Swapping side chains in an antibody against a primase-helicase protein

The target is a primase-helicase zinc-binding domain-containing protein from Enterobacteriaceae, possibly just one domain of it: MANFFTELNNYIKQNPIDYMDDFGIEILENQSQPCPICGGEDRFNWRSTGEHANTGHCRNGDGHDGRNELQPLYIITKKTGLLLKDIGARIGFNKSDKWCNPNHIYMRSTPKKSMKF

The starting antibody Fv, with VH and VL each numbered sequentially: VH: QVQLVQSGAEVKETGESLNISCKVSGNSLTSNWISWVRQMPGNGLEWMGRIFAKFSLINYRPSFQGHVTISADKSTSTAYLQWRSLKASDTAMYYCARFGGYITPDSYKELGFDIWGQGTMVTVSS VL: EIVMTQSPLTLPVTPGAPASISCRSSQSLEFSEDDYDLDWYLQKPGQSPQLLIYLASNRASGVPDRFSGSGSGTDFTLKISRVEAEDVGVYYCMQSDKEYDFGQGTRLEIK

The predicted pose of the binder on its target:
């Protein structure tokens, strides 16, 4: 069963650091950092490889609905409060390209390995 | 619980300016889309536009673009609908409404306009 | 703009009887597989609108289970299995994708 959450989350996972940066979420690939959702000093680590690649891990599950493994879309949604359709539209994943001002504010950075804007 | 409380009824003349408000309880303004909906006397509902104050994102229905201004003041947790020059055809009930969402670690559902203000009646005479 | 057409515009109903309201959109409301961007709202006399059904078939919190929504594509239906006096008001469908077009409303009346 493919739903919009799963499809958008998988799209983000193609370039997760760049897409999260588009929403003001800085991910430090090789060091502990504060959790984007619940804070702290060093409870969050990004996983770039392995079985759980392209997810975050926070030691404080109580701060995110009982889950220690954090999908990038969940992080963006919790941090921003935006609707998923609006998140998708801002990063070029838009199954409904119908809003009258789709290009009004550029917040998307160029992916590090991509020439696309 | 999020609540939307609107400013009181207005009686105005054509050509006057007007600014009506929608106060959003708690810290909810900056994490929610707030829309304005018009209901002209004896008529149905008409979406006018929306604002997401945290990122200053504003969308208008094209027929309202340039005729009204939607804005927000984060320090007072208040959204606004403003006219620079009222017309008699602006006589209507105006609602603000929150378009809600529900997120879990594995899913998200859009909940529609699940919270509404009480309405602000605007009467414009010529 | 998506034109939302409701039928009937006025619906007199005997208390306790079922009621059915139709909503047709000028375009498909399928957003993704089996997700339909269609809401139903009730505006009781003198009150603000209230959400009844979201995403075509999901009851909002606190809405009695005598209300149900169904449909797909361009054709949607709101059903009330047993109409009560408190159900009087105007029912609106709305496409919930973008620019949120409402239907013209169906006034439910007790006769």
């Amino acid at each position: 069963m493919a739903n919009f959450f799963t499809e958008l989350n998988n799209y983000i996972k193609q370039n997760p650091i760049d897409y999260m940066d588009d929403f003001g979420i800085e991910i430090l690939e090789n060091q502990s950092q504060p959790c984007p959702i619940c804070g702290g000093e060093d409870r969050f680590n990004w996983r770039s490889t392995g079985e759980h690649a392209n997810t975050g891990h926070c030691r404080n599950g109580d701060g995110h609905d009982g889950r220690n493994e954090l999908q990038p879309l969940y992080i963006i949604t919790k941090k921003t409060g935006l609707l998923l359709k609006d998140i998708g539209a801002r990063i070029g994943f838009n199954k409904s390209d119908k809003w009258c001002n789709p290009n009004h504010i550029y917040m998307r950075s160029t992916p590090k390995k991509s020439m696309k804007f | 619980q999020v609540q939307l409380v609107q400013s009181g009824a207005e009686v105005k003349e054509t050509g006057e300016s007007l600014n009506i408000s929608c106060k959003v309880s708690g810290n909810s303004l900056t994490s929610n889309w707030i829309s304005w909906v018009r209901q002209m006397p004896g008529n149905g509902l008409e979406w006018m536009g929306r604002i997401f104050a945290k990122f200053s994102l504003i969308n208008y229905r094209p027929s309202f673009q340039g005729h009204v201004t939607i804005s927000a003041d984060k320090s007072t947790s208040t959204a606004y609908l403003q006219w620079r020059s009222l017309k008699a055809s602006d006589t209507a009930m105006y609602y603000c409404a929150r378009f809600g969402g529900y997120i879990t670690p594995d899913s998200y559902k859009e909940l529609g306009f699940d919270i509404w203000g009480q309405g602000t009646m605007v009467t414009v005479s010529s | 703009e998506i034109v939302m057409t409701q039928s009937p515009l006025t619906l007199p109903v005997t208390p306790g009887a079922p009621a059915s309201i139709s909503c047709r959109s000028s375009q498909s409301l399928e957003f993704s597989e089996d997700d339909y961007d269609l809401d139903w709202y009730l505006q009781k006399p003198g009150q603000s609108p209230q959400l009844l059904i979201y995403l075509a078939s999901n009851r909002a919190s606190g809405v009695p289970d005598r209300f149900s929504g169904s449909g797909s594509g361009t054709d949607f239906t709101l059903k009330i299995s047993r109409v009560e006096a408190e159900d009087v008001g105007v029912y609106y469908c709305m496409q919930s994708d973008k620019e949120y077009d409402f239907g013209q409303g169906t006034r439910l009346e007790i006769k």

Every structure and outcome here reflects a computer model's view of the interface, and none was measured in a lab.

1. The first design makes the swap VL Y100F in CDR-L3, where the tyrosine rests against the target's Trp99. Compared with the starting antibody, predicted binding comes out worse, so the start remains the current lead. Only a hydroxyl group is removed, yet the variant cannot be placed reliably on the target, leaving no contacts to explain the drop.

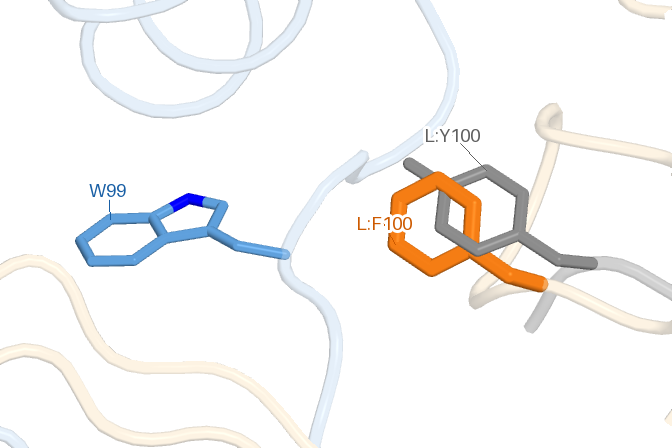
VL Y100F beside target Trp99, with the old side chain in gray, the new one in orange and the target in blue. Here and below, any dashes link polar atoms that lie close in one sampled model; some don't hold up in repeat predictions, and the text doesn't count them.

2. VH F55W enlarges a CDR-H2 phenylalanine that lies against target Thr80 and Leu82. With tryptophan introduced, predicted affinity falls sharply, and the swap is dropped. The model settles on no convincing arrangement of the complex. One plausible reading is that the double ring is too bulky for this spot.

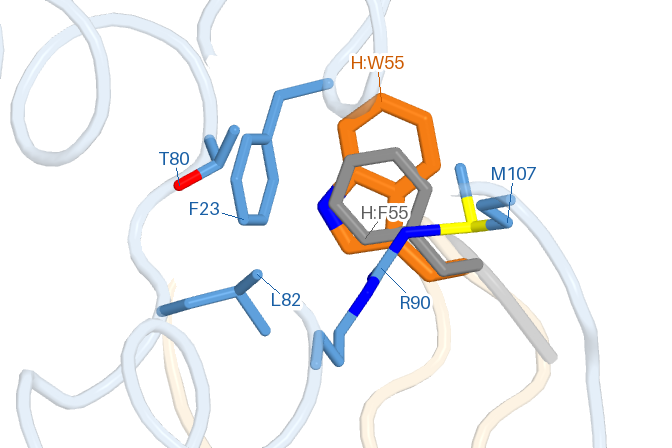
VH F55W laid onto the earlier design's pose, with target residues including Thr80, Leu82 and Arg90.

3. VH G100S adds a small polar side chain in CDR-H3, where the glycine only grazes target Leu83. This variant's modelled binding is stronger than the current lead's, and it takes over. The serine hardly reaches Leu83 either, though elsewhere VL Asp97 now leans on target Lys98. Serine allows fewer backbone shapes than glycine and may steady the loop, but its own contacts do not explain the gain.

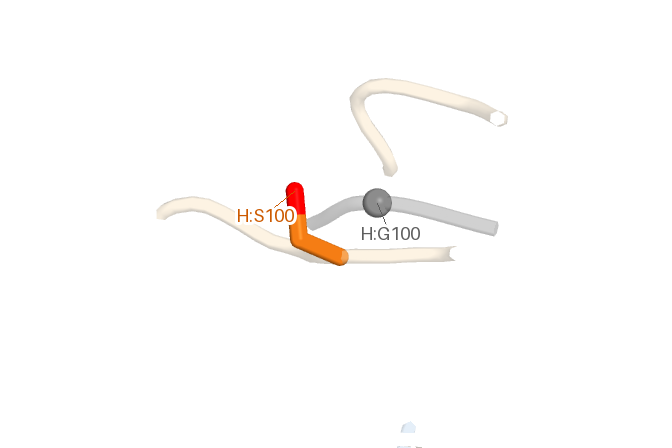
VH G100S, with no target residue near enough to be drawn.

4. VH I103V trims a carbon from a CDR-H3 isoleucine nestled among target Phe5, Tyr74, Thr77 and Lys78. Predicted binding after the swap remains comparable, so the lead is unchanged. Valine keeps hold of Tyr74 and Lys78 but lets go of Phe5 and Thr77, and VL Asp97 parts from target Lys98. VH Tyr108 picks up target Phe5, which may offset the lost packing.

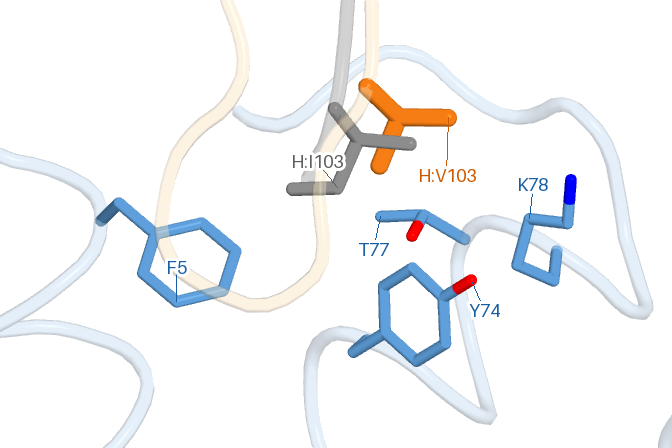
VH I103V among target Phe5, Tyr74, Thr77 and Lys78.

5. VH W33Y changes a CDR-H1 tryptophan that presses against target Leu83 and Asp86 and hydrogen-bonds to the latter. Set against the current lead, the prediction is better, and the swap is carried forward. Tyrosine preserves those contacts, reaches target Leu82 and adds a hydrogen bond to the backbone of Leu83. VH Leu57 also meets target Asp86 and VL Asp97 gains a backbone hydrogen bond with target Lys85, while VH Tyr108 leaves target Thr77. A slimmer ring whose hydroxyl can both donate and accept hydrogen bonds probably suits this partly greasy, partly polar patch.

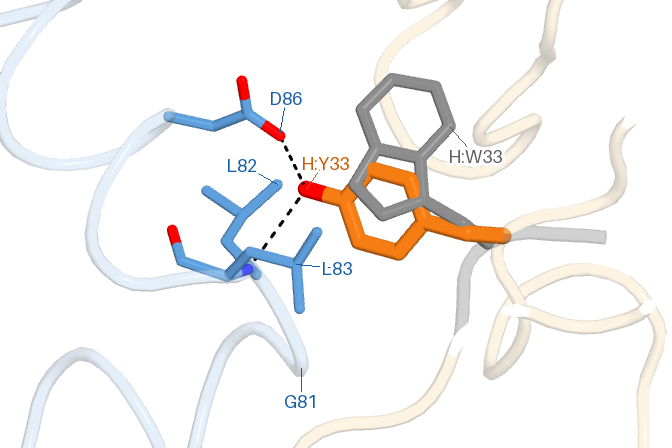
VH W33Y with target Gly81, Leu82, Leu83 and Asp86.

6. VH R50G removes the side chain of a CDR-H2 arginine that forms a salt bridge with target Asp86. With glycine in place, computed affinity drops steeply, and the lead keeps its arginine. No dependable bound structure emerges. Losing the positive partner for Asp86 is a likely cause, although glycine could also leave a cavity or loosen the backbone.

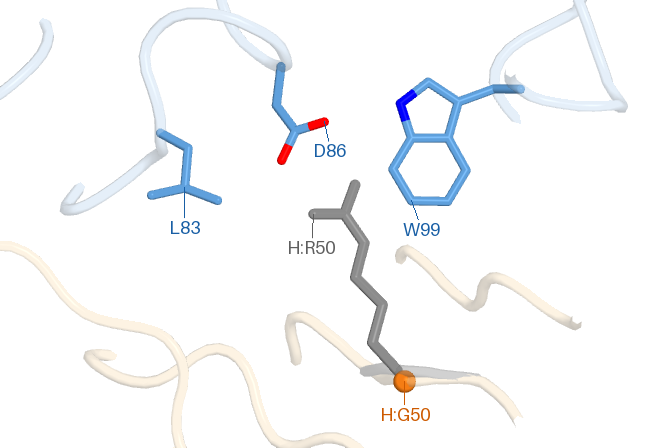
VH R50G laid onto the earlier design's pose, with target Leu83, Asp86 and Trp99.

7. VL S32D puts a negative charge in CDR-L1, where the serine brushes target Met1 through Phe4 and Lys95. The variant's expected binding is on par with that of the current lead, which stays. Aspartate settles against target Asn3 and Phe4, hydrogen-bonds to the Phe4 backbone and forms a salt bridge with Lys95. Meanwhile, VH Leu57 loses target Asp86, and VL Asp97 loses its backbone hydrogen bond with target Lys85. The gains and losses may simply cancel.

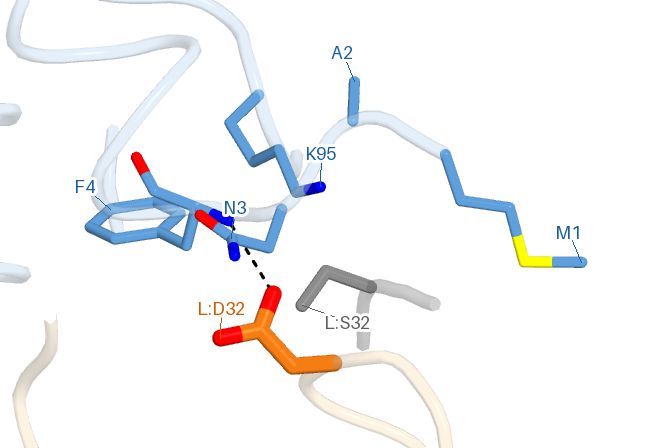
VL S32D near target Met1, Ala2, Asn3, Phe4 and Lys95.

8. VL D37L places a hydrophobic side chain where a CDR-L1 aspartate makes a salt bridge with target Lys85. Modelled binding stays much the same, and the swap is not kept. Leucine only skims the lysine, and the salt bridge from VL Asp97 to that residue disappears too. These charge pairs seem to add little net benefit, perhaps because charged groups must shed water to form them.

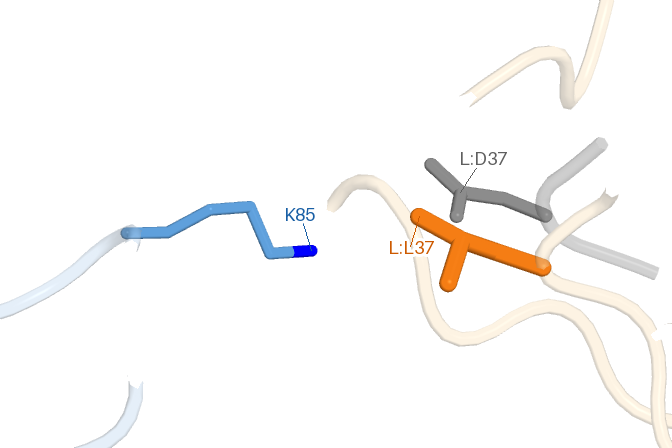
VL D37L next to target Lys85.

9. VH I103V returns, now in a lead carrying VH Tyr33, with the isoleucine still touching target Phe5, Tyr74, Thr77 and Lys78. Relative to the current lead, the prediction is equivalent, and isoleucine stays. This time valine gives up only Phe5, which VH Tyr108 again takes on. Either branched hydrophobic side chain appears able to cover this stretch of target helix.

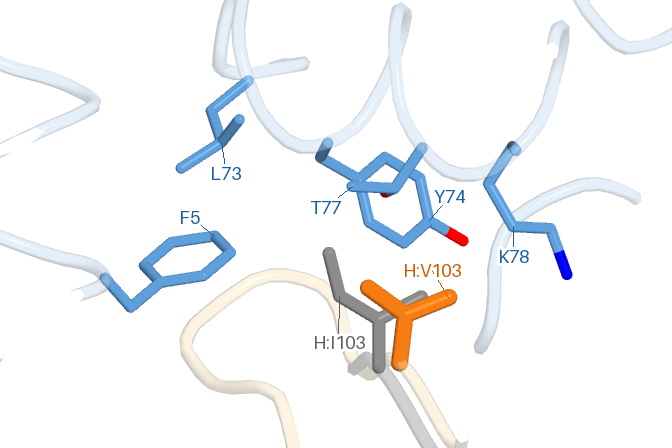
VH I103V with target Phe5, Leu73, Tyr74, Thr77 and Lys78.

10. VH I58L shifts the branch point of a CDR-H2 side chain that has no lasting contact with the target. With leucine introduced, predicted affinity holds steady, and the lead stands. Leucine also stays clear of the target, while the backbone hydrogen bond between VL Asp97 and target Lys85 is lost. So mild a change outside the contact surface presumably has little to act on.

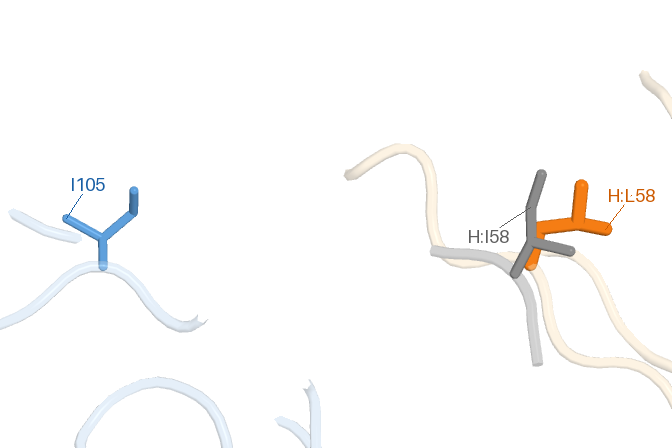
VH I58L with target Ile105.

11. VH G101F installs an aromatic ring in CDR-H3, at a glycine that makes only glancing contact with target Leu83. This design's predicted binding is stronger than the current lead's, making it the new lead. The ring lies across target Thr77, Gly81, Leu82 and Leu83. VH Tyr108 trades its contact with Leu83 for a hydrogen bond to the backbone of target Leu84, VH Glu110 moves against Leu83, and VL Ser32 hydrogen-bonds to the backbone of target Phe4. Phenylalanine probably fills space that glycine left empty, burying more hydrophobic surface.

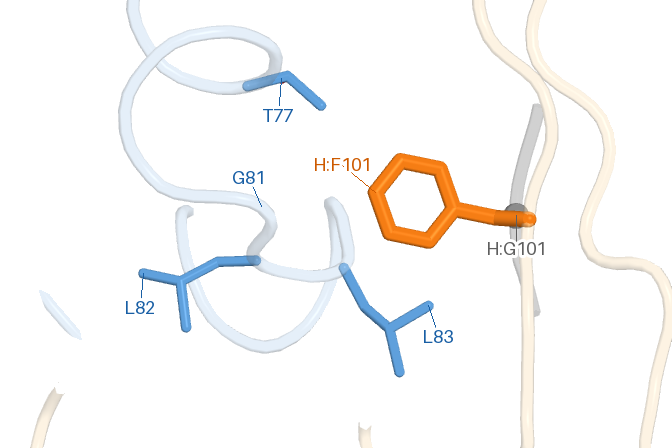
VH G101F with target Thr77, Gly81, Leu82 and Leu83.

12. VH D106Y replaces the CDR-H3 aspartate that pairs its charge with target Arg67. Computed binding after the swap remains comparable, so the lead keeps aspartate. Tyrosine rests on target Asp65 and Arg67 and hydrogen-bonds to the Asp65 backbone. Those contacts seem to be a fair exchange for the salt bridge.

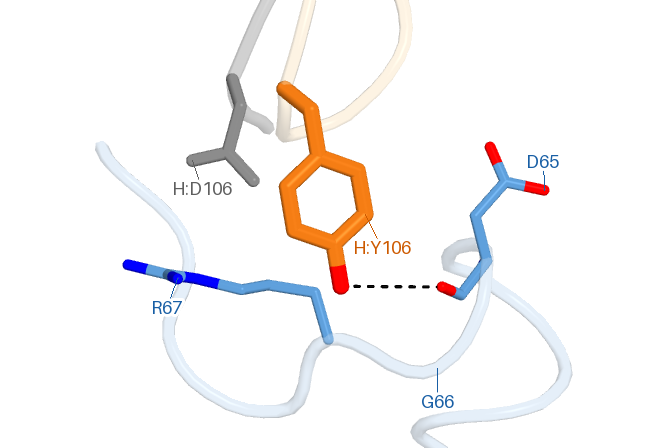
VH D106Y beside target Asp65, Gly66 and Arg67.

13. VL S32D is tried again, now that the serine hydrogen-bonds to the backbone of target Phe4. Against the current lead, the prediction is a tie, and serine stays. Aspartate retains that bond and fits against target Asn3 and Phe4, but VL Asp97 loses its salt bridge with target Lys85. As before, extra contact here may be offset by a loss elsewhere.

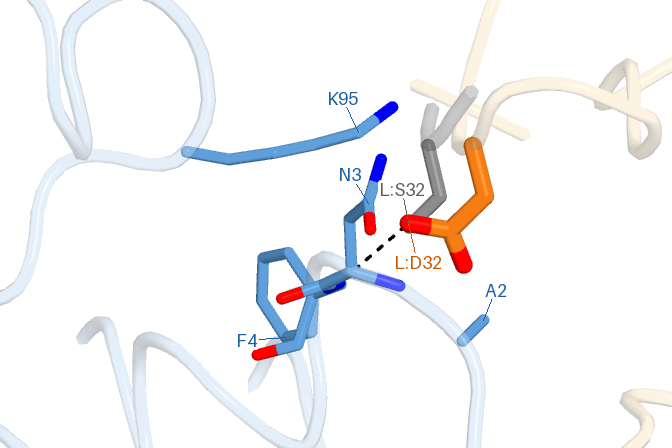
VL S32D with target Ala2, Asn3, Phe4 and Lys95.

14. VH F99Y adds a hydroxyl to a CDR-H3 ring that sits against target Leu83. With tyrosine in place, expected affinity is essentially unchanged, and the swap is left behind. The ring still meets Leu83, while VL Ser32 loses its hydrogen bond to the backbone of target Phe4. The hydroxyl finds no target partner, suggesting that the shared ring does the work.

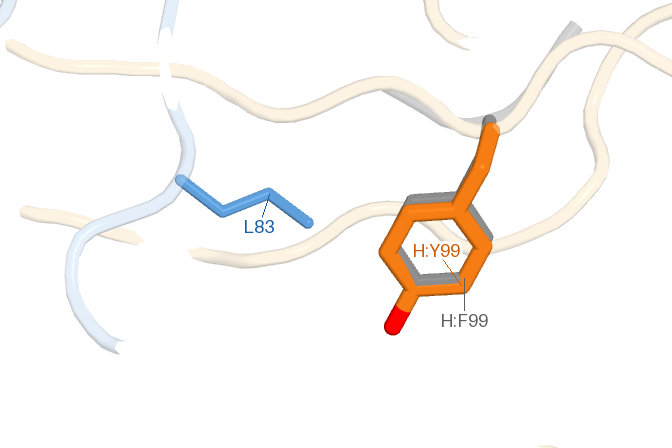
VH F99Y next to target Leu83.

15. VL Y100N puts a small amide in place of the CDR-L3 tyrosine, which by now only grazes target Leu83. The variant's modelled binding is level with that of the current lead, which is retained. Asparagine makes no consistent target contact. The contrast with VL Y100F may reflect context, since the tyrosine lay against target Trp99 then and no longer does.

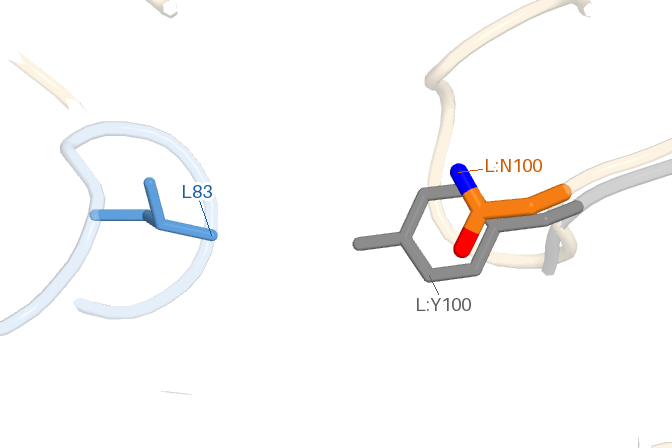
VL Y100N with target Leu83.

16. VL D37Q substitutes a neutral amide for the CDR-L1 aspartate salt-bridged to target Lys85. Predicted binding after this swap stays similar, and the lead is unchanged. Glutamine makes only faint contact with the lysine. Together with the leucine result, this suggests that a negative charge here is dispensable.

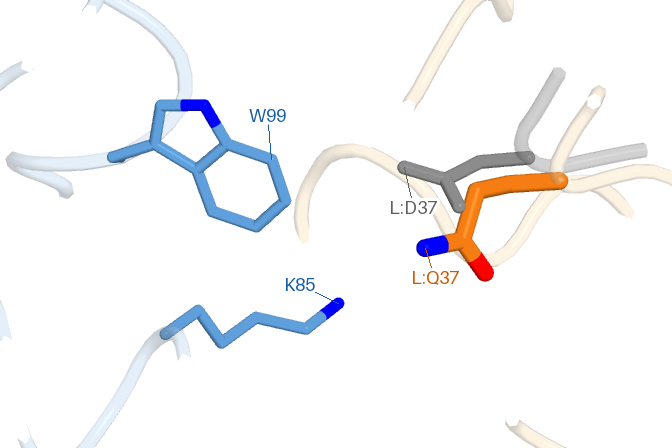
VL D37Q near target Lys85 and Trp99.

17. VH F55L shrinks the CDR-H2 phenylalanine, which now touches target Thr80, Leu82, Met115 and Phe117. Compared with the current lead, predicted binding is equivalent, so phenylalanine remains. Leucine loses Thr80 but holds the rest. Read alongside VH F55W, made in an earlier lead, this suggests the site accepts a smaller hydrophobic side chain more readily than a larger one.

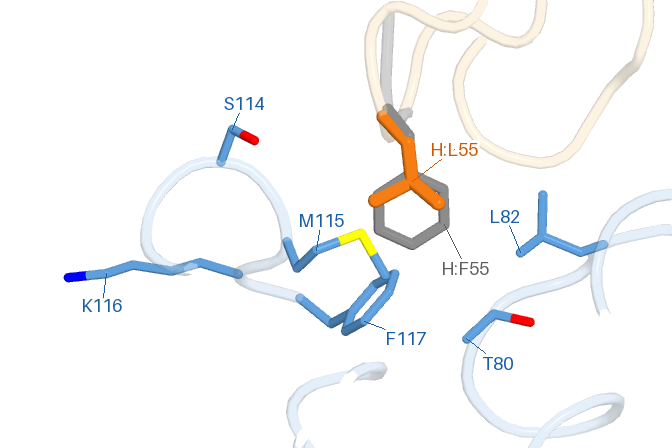
VH F55L with target residues including Thr80, Leu82, Met115 and Phe117.

The best design overall is design 11, which carries VH G100S, W33Y and G101F. Its predicted binding is far better than the start's, and its interface is modelled with confidence.

Its sequence: VH: QVQLVQSGAEVKETGESLNISCKVSGNSLTSNYISWVRQMPGNGLEWMGRIFAKFSLINYRPSFQGHVTISADKSTSTAYLQWRSLKASDTAMYYCARFSFYITPDSYKELGFDIWGQGTMVTVSS VL: EIVMTQSPLTLPVTPGAPASISCRSSQSLEFSEDDYDLDWYLQKPGQSPQLLIYLASNRASGVPDRFSGSGSGTDFTLKISRVEAEDVGVYYCMQSDKEYDFGQGTRLEIK

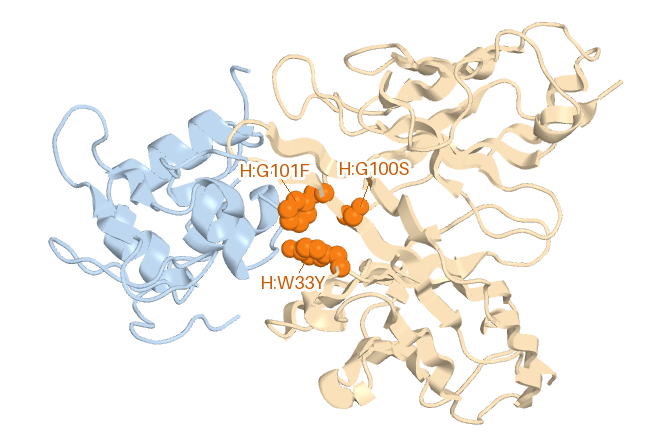
The whole final complex, with the target in pale blue, the binder in pale orange and the side chains changed from the start as orange spheres.

So what does this target want from a binder? The predictions favor close cover of the target's Thr77 to Asp86 stretch, especially Leu82 and Leu83, by VH aromatic rings. Tyrosine at VH 33 combines packing with hydrogen bonds, phenylalanine at VH 101 appears to fill a gap, and VH Phe52 and Phe99 line the same patch. They also favor arginine at VH 50, opposite target Asp86, and serine over glycine at VH 100, possibly for loop shape.

Around that core, the predictions allow more freedom. Moderately sized hydrophobic side chains serve at VH 55 (phenylalanine or leucine) and VH 103 (isoleucine or valine), and VH 106 can meet target Arg67 with aspartate or tyrosine. VL 37 can do without its salt bridge to target Lys85, and added contacts from VL 32 bring no computed gain.

The swaps to avoid, on these predictions, are glycine at VH 50 and tryptophan at VH 55, along with phenylalanine at VL 100, at least while that position lies against target Trp99.